# Designing a nanobody against a GNAT family acetyltransferase

Target, a GNAT family acetyltransferase from Burkholderiaceae: MIELEKLDVHHVLAVGAKLQAAQQLTVHAIDENYARMLIANKGVAWAVVEDGETIACGGIAEAWAQRAIAWSMITPRAFRYFRQLHRLVKRVLDESLWARIEIDVRADHVAGCRWADHLGFVVEGVRRKYTPDGADMILYARVK

Starting nanobody, numbered sequentially: EVQLVESGGGLVQAGGSLRLSCVASGIKLDDFPNAWYRQPPGNERDWVATIGFGETAYADSVKGRFTVSRDNAKNTLYLQMNSLEPEDTATYYCWDDDYEIWGQGTLVTVSS

This is the structural model for those sequences.
Amino acid sequence: MIELEKLDVHHVLAVGAKLQAAQQLTVHAIDENYARMLIANKGVAWAVVEDGETIACGGIAEAWAQRAIAWSMITPRAFRYFRQLHRLVKRVLDESLWARIEIDVRADHVAGCRWADHLGFVVEGVRRKYTPDGADMILYARVK
Amino acid sequence: EVQLVESGGGLVQAGGSLRLSCVASGIKLDDFPNAWYRQPPGNERDWVATIGFGETAYADSVKGRFTVSRDNAKNTLYLQMNSLEPEDTATYYCWDDDYEIWGQGTLVTVSS
């Protein structure tokens, strides 16, 4: 059974450690400074917890009025609950008041791109050689 | 009523093959992830394989020997198990996270 909790520093660090243990590279180093930045963002953020164990984090950070950027950090364990996670995320997006929500997804992350499509995001462009390791990112937006 | 029904288990000699099926009812399988797990006698339930969003993933112990597939028209998840080893002996389960249900399981016994 999974529960939502208000995002805190320890959730972000726990997920970061699990992503590192799974040898999944991230664009940003997952340290306390990064975690505090995610929590300080205007908007909404949550941790997904299974029996006391943080398995995913996510949120929507307001960039300016009517425009926000969504983000997520999802461990392999969270795939056990993916339909539930999808429903929660879709509900948050549907109920949000921002006219425009953006995400960036690595072009080589097939599952992430297909999930973005299922969430109602539409491709707006490709950010070529965007990541520190030289990967392309696809810019998606969900516009009301 | 939501149900998952596994079948295809049985006794097989090492090196043999089996194909397991998991038929879903009361829900419709789609592009989203579904998974196979197994529980060896006296042990905890272990992840085996996942299929979803155009990708498959496998536990290291079964990689290259097992193939997960899904036929959404038949609402069925499959696990093809080749080159079976005695350590593959377990009850195999499919899992649906939306309803948090397991099937009843199908026993696979691999004799040496």

All structures and binding effects described here come from computation, not experiment.

## P33A, G52P and A57G

The first candidate combined P33A in CDR1 with G52P and A57G in CDR2, and predicted binding improved. Pro52 packed against target Phe79 and Phe82, where glycine had made no steady contact. Ala33 still touched Phe82 but lost proline's backbone hydrogen bond to target Arg83, while Gly57 grazed Pro76 and Phe79.

The nanobody shifted, giving up several CDR1 polar contacts and bringing its Thr50 and Glu55 against Phe79. Covering the aromatic rings plausibly outweighed the losses, though no swap was tested alone. This became the current lead.

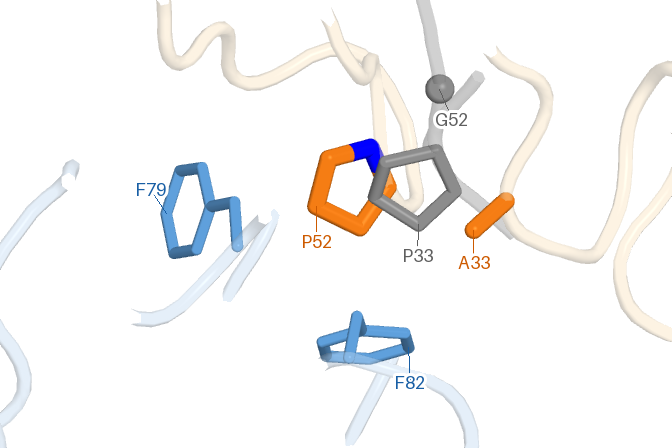
P33A and G52P beside Phe79 and Phe82, with old side chains gray, new ones orange and target residues blue. These views use one predicted model apiece and draw its polar contacts as dashes; the discussion ignores those that don't recur across predictions.

## P52M and E100W

Pairing P52M with E100W in CDR3 greatly reduced predicted binding. No reliable pose emerged. In the current lead, Glu100 formed salt bridges with target Arg83 and Arg87, which neutral tryptophan could not reproduce.

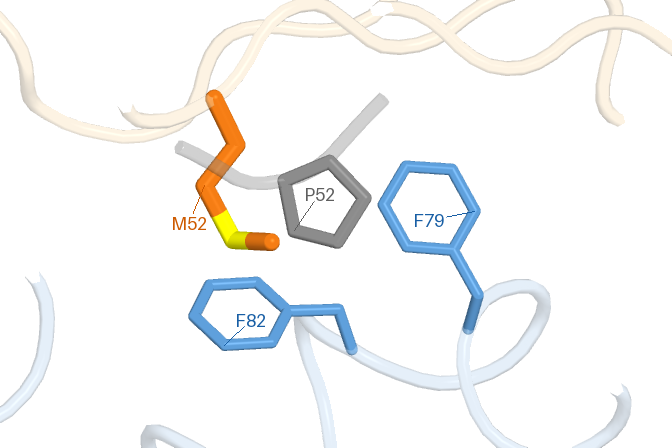
P52M near target Phe79 and Phe82.

## P52E and E100V

P52E with E100V was predicted to weaken binding sharply. The pose was uncertain, but the swaps put a charge where proline had met the target's phenylalanines and removed one that had complemented its arginines. Either could have been costly.

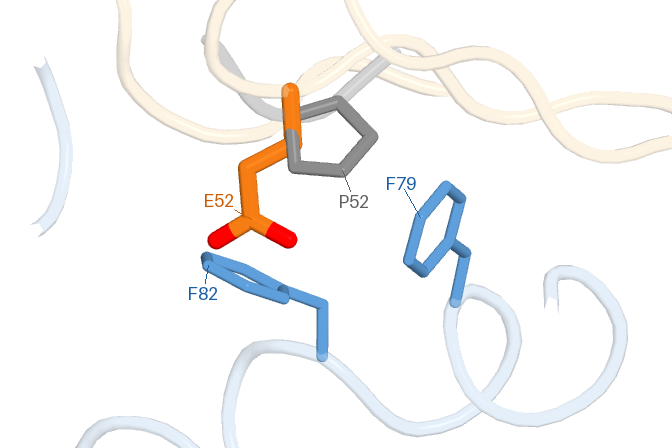
P52E laid onto the earlier design's pose, near target Phe79 and Phe82.

## F32R and D97E

F32R in CDR1 and D97E in CDR3 were predicted to destabilize the complex severely, and left no dependable pose. Phe32 had rested against target Phe82, His86 and His118, and Asp97 against Arg83. Arginine may have been poorly suited to an aromatic patch flanked by positive charges.

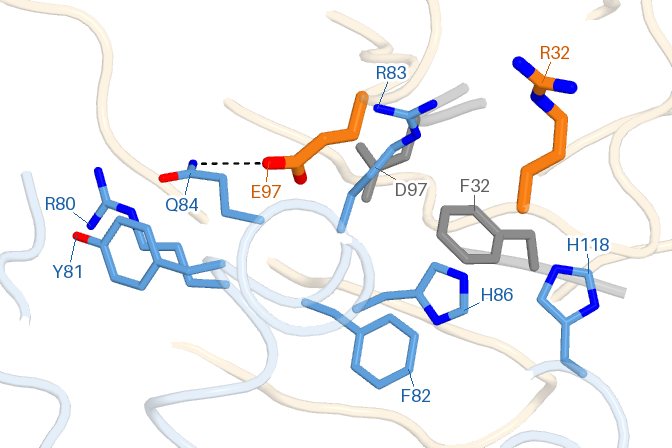
D97E and F32R near target Phe82, Arg83, His86 and His118.

## E55A and D98E

With E55A in CDR2 and D98E in CDR3, predicted binding improved. Ala55 kept the packing on target Phe79 but dropped glutamate's contact with Ala111 and hydrogen bond to His109. Binder Asp97 lost its backbone hydrogen bond to Arg83, and neither residue at position 98 touched the target steadily.

Removing a charge beside an aromatic ring may have helped, but the contacts offered no clear explanation. Both swaps entered the current lead.

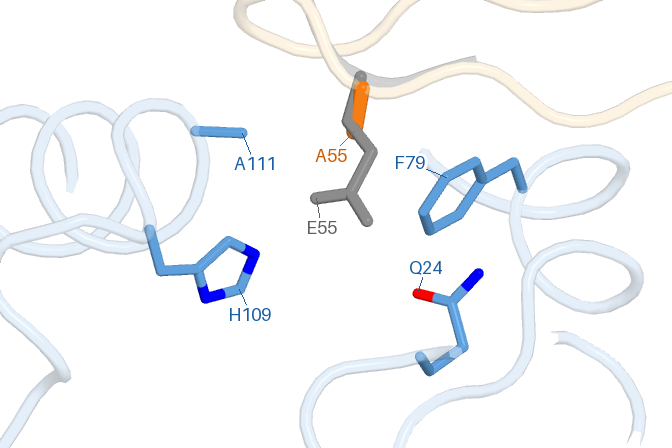
E55A with target Phe79, His109 and Ala111.

## N34M and Y99R

N34M in CDR1 and Y99R in CDR3 were predicted to strengthen binding. Neither position made steady target contact before or after, although binder Asp97 gained a hydrogen bond to the backbone of target Arg83. The benefit may have been indirect, through loop shape. This candidate became the current lead.

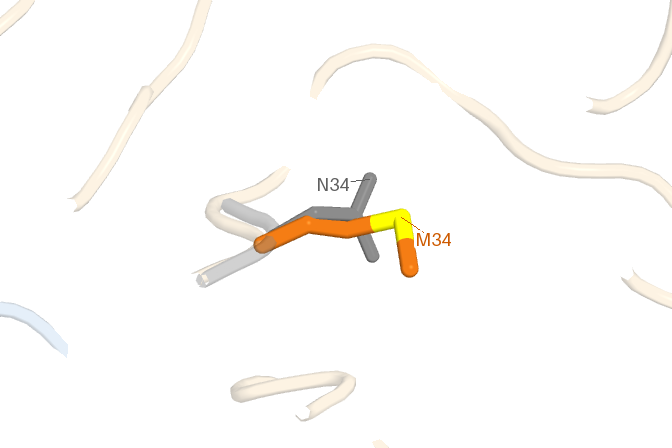
N34M, with no target residue close enough to be drawn.

## D31E and P52I

Predicted binding fell steeply with D31E in CDR1 and P52I. Asp31 had formed a salt bridge with target Arg114, whereas the longer glutamate only brushed Arg114 and His118. Ile52 still met Phe79 and Phe82, but binder Phe53 left Phe82, framework Trp47 left Arg77, and Thr50 lost its hydrogen bond to the Phe79 backbone. Preserving charge and hydrophobicity was apparently not enough.

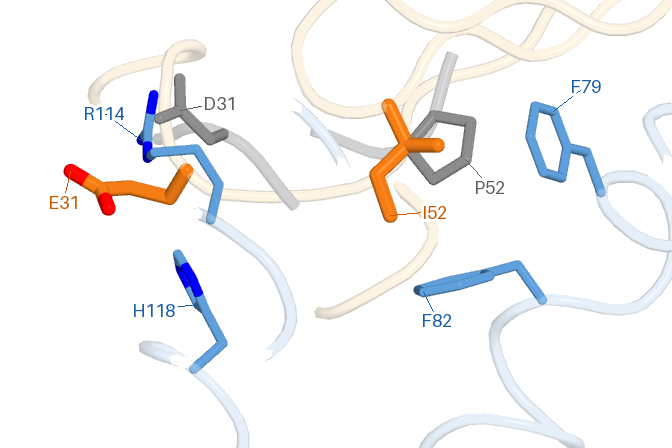
P52I and D31E with target Phe79, Phe82, Arg114 and His118.

## F32Y and F53Y

The swaps F32Y and F53Y, in CDR1 and CDR2, strongly reduced predicted binding. Tyr53 retained phenylalanine's packing on target Phe82, Ala111, Arg114, Trp115 and His118, and added a hydrogen bond to His118. However, Tyr32 lost both target histidines, keeping only Phe82, and binder Thr50 lost its hydrogen bond. The added hydroxyls may have disturbed a close fit.

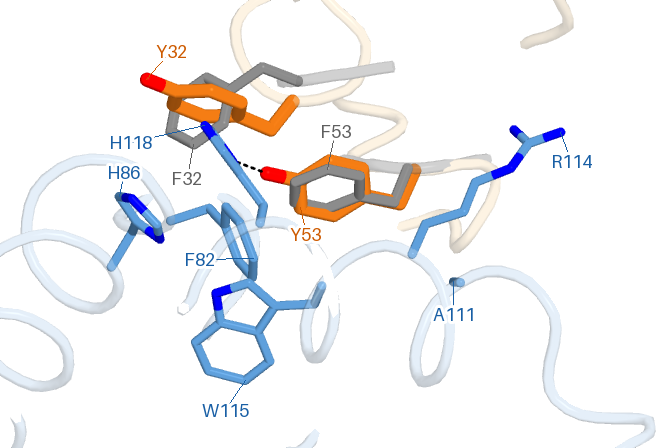
F53Y and F32Y among target Phe82, His86, Arg114, Trp115 and His118.

## P52Q, F53M and A59E

Three CDR2 swaps, P52Q, F53M and A59E, were predicted to weaken binding greatly. The candidate could not be placed with confidence. Ala59 had only skimmed target Arg77, so losing the Pro52 and Phe53 rings from the aromatic patch seemed the likelier cause.

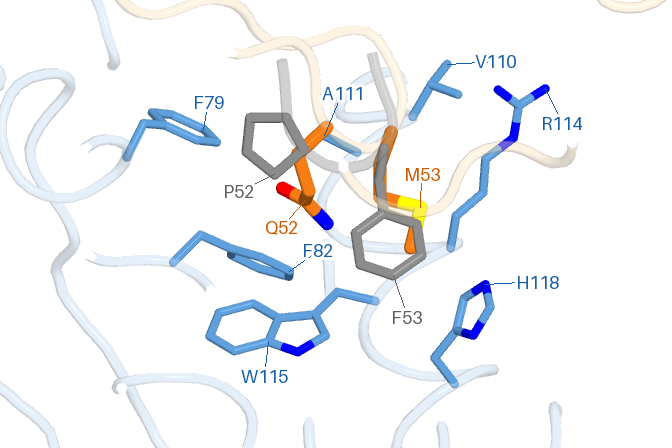
F53M and P52Q near target Phe79, Phe82, Trp115 and His118.

## A59D and D97W

A59D in CDR2 together with D97W was predicted to destabilize the complex substantially. Asp59 gained a salt bridge with target Arg77, but binder Trp47 lost its packing on that arginine. Trp97 lay against Arg83 and His86 without aspartate's hydrogen bond to the Arg83 backbone. The new contacts apparently did not compensate for those displaced.

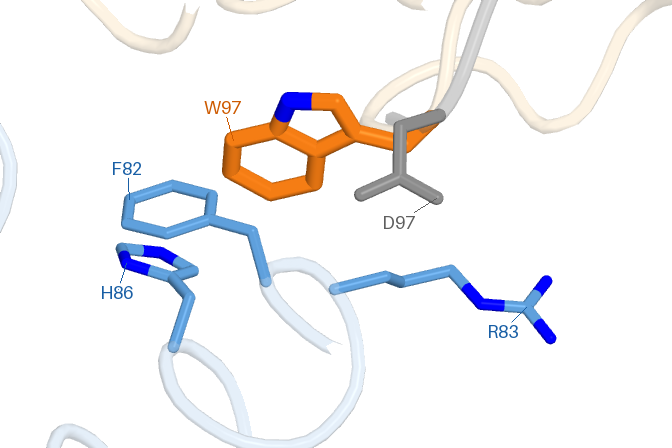
D97W beside target Phe82, Arg83 and His86.

## F32W, A33N and G57A

Combining F32W, A33N and G57A reduced predicted binding. Trp32 and Asn33 kept their predecessors' target partners, and Ala57 packed on Pro76, which glycine had merely grazed. Binder Thr50 lost its hydrogen bond to the Phe79 backbone, suggesting that extra bulk had nudged CDR2 out of position.

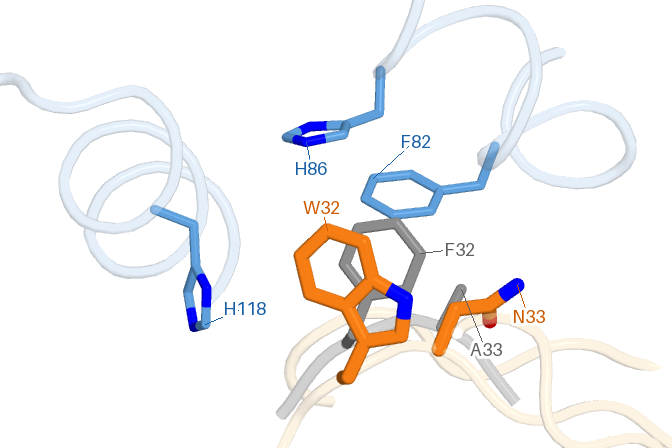
F32W and A33N with target Phe82, His86 and His118.

## D31W and T50A

For D31W with T50A in CDR2, predicted binding was much weaker. Trp31 touched target Arg114 without a salt bridge, and Ala50 touched Phe79 without the hydroxyl needed to bond to its backbone. Binder Phe32 also lost its packing, while framework Arg70 approached the like-charged Arg114. The two lost polar contacts may have been positioning their neighbors.

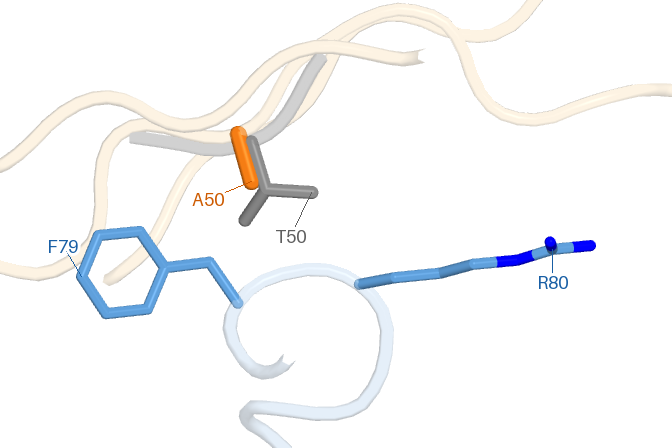
T50A beside target Phe79 and Arg80.

## F53I and E100Q

F53I and E100Q brought a large reduction in predicted binding. No trustworthy pose was found. Isoleucine lacked the flat ring that had fitted among target Phe82, Trp115 and His118, and glutamine lacked the charge that had paired with Arg83 and Arg87. Their effects could not be separated.

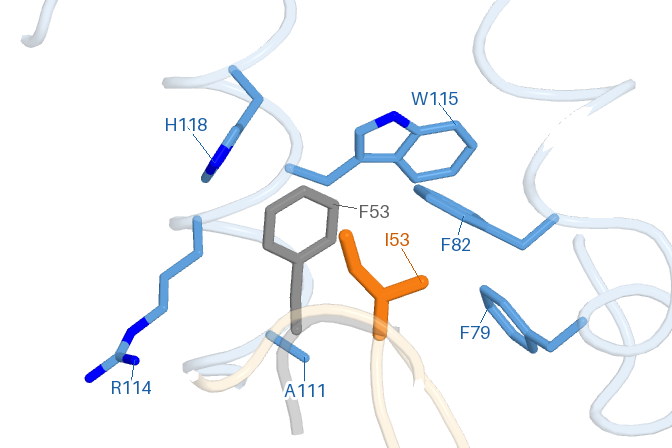
F53I near target Phe82, Ala111, Arg114, Trp115 and His118.

## P52V, D97E and E98T

Together, P52V, D97E and E98T were predicted to weaken binding severely. Val52 kept proline's target partners, but Glu97 lost the hydrogen bond and scarcely reached Arg83. Thr98 gave up a marginal contact with His118. Binder Phe32 also left His118, and Thr50 lost its hydrogen bond. As with isoleucine, valine may have lacked proline's ability to constrain the loop.

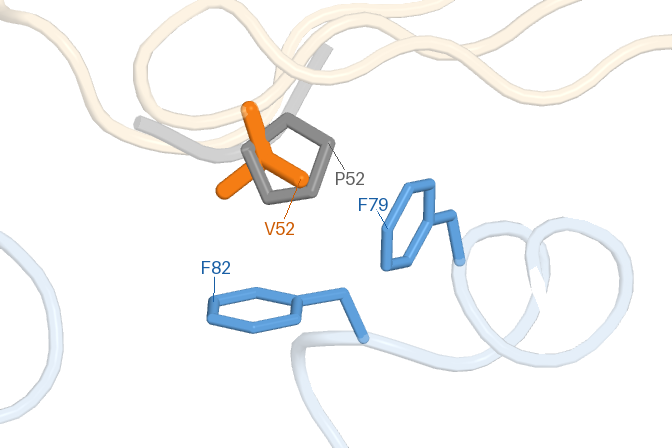
P52V against target Phe79 and Phe82.

## D97V and E100A

Predicted binding was far poorer after the CDR3 swaps D97V and E100A. Val97 still packed on target Arg83 and hydrogen-bonded to it through its own backbone. Ala100, however, lost both salt bridges, and binder Asp31 no longer packed on Arg114. Removing negative charge from this basic surface was the likely cost.

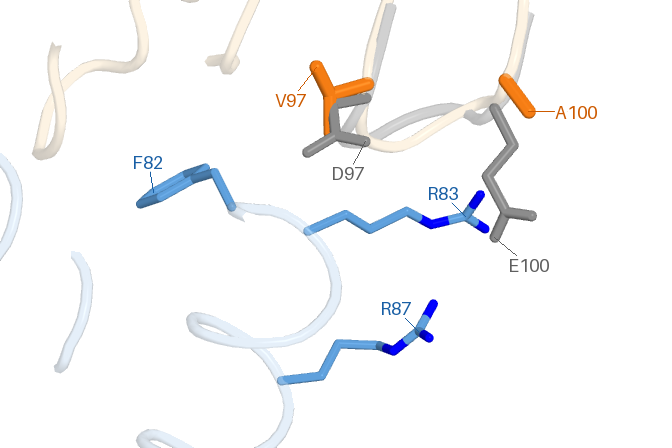
D97V and E100A near target Phe82, Arg83 and Arg87.

## F32Y, G57E and E100Y

The combination of F32Y, G57E and E100Y was predicted to destabilize the complex greatly. Without a credible pose, the cause remained uncertain. The swaps altered a packed ring, added charged bulk near target Pro76 and Phe79, and removed the acid that had paired with Arg83 and Arg87.

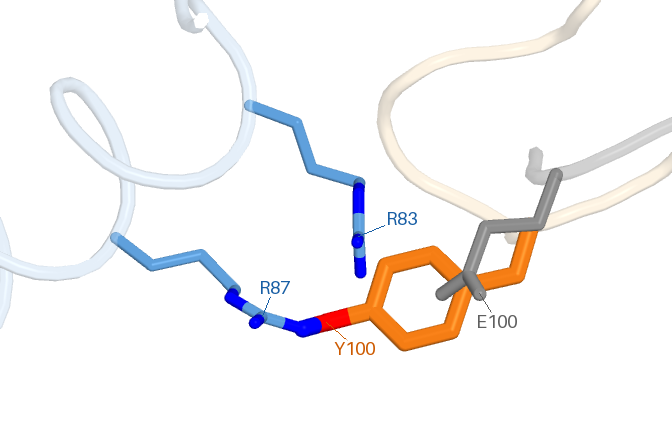
E100Y near target Arg83 and Arg87.

## What this target wants from a binder

The best design carried P33A, N34M, G52P, E55A, A57G, D98E and Y99R. Its modelled interface was confident, and its predicted binding was far stronger than at the start.

Final sequence: EVQLVESGGGLVQAGGSLRLSCVASGIKLDDFAMAWYRQPPGNERDWVATIPFGATGYADSVKGRFTVSRDNAKNTLYLQMNSLEPEDTATYYCWDDEREIWGQGTLVTVSS

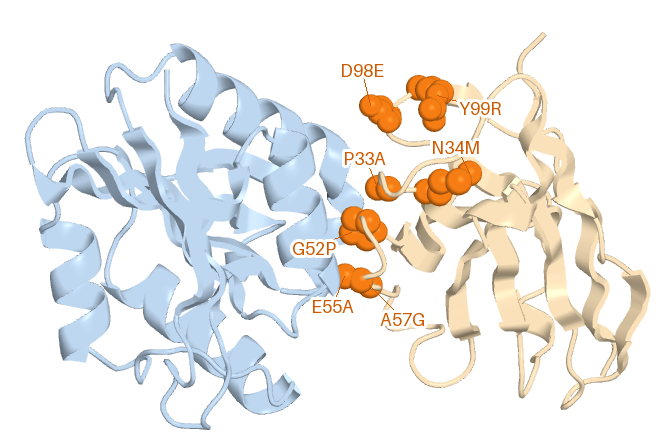
The whole final complex, with the target pale blue, the binder pale orange and side chains that differ from the start as orange spheres.

The predictions favored close nonpolar packing on the target's helical patch of Phe79, Phe82, Trp115 and His118. The binder supplied phenylalanines at 32 and 53, proline at 52, and small residues at 33, 55 and 57.

Around that patch, they favored acids facing target arginines: Asp31 with Arg114, and Glu100 with Arg83 and Arg87. Binder Asp97 and Thr50 hydrogen-bonded to the backbones of Arg83 and Phe79, while Trp47 packed on Arg77 and Arg80.

The predictions disfavored replacing Pro52, altering either phenylalanine, lengthening Asp31 or Asp97, and neutralizing the contacting acids, even when a candidate gained a hydrogen bond or salt bridge elsewhere. Because swaps always came in groups, these preferences remained inferences about individual positions.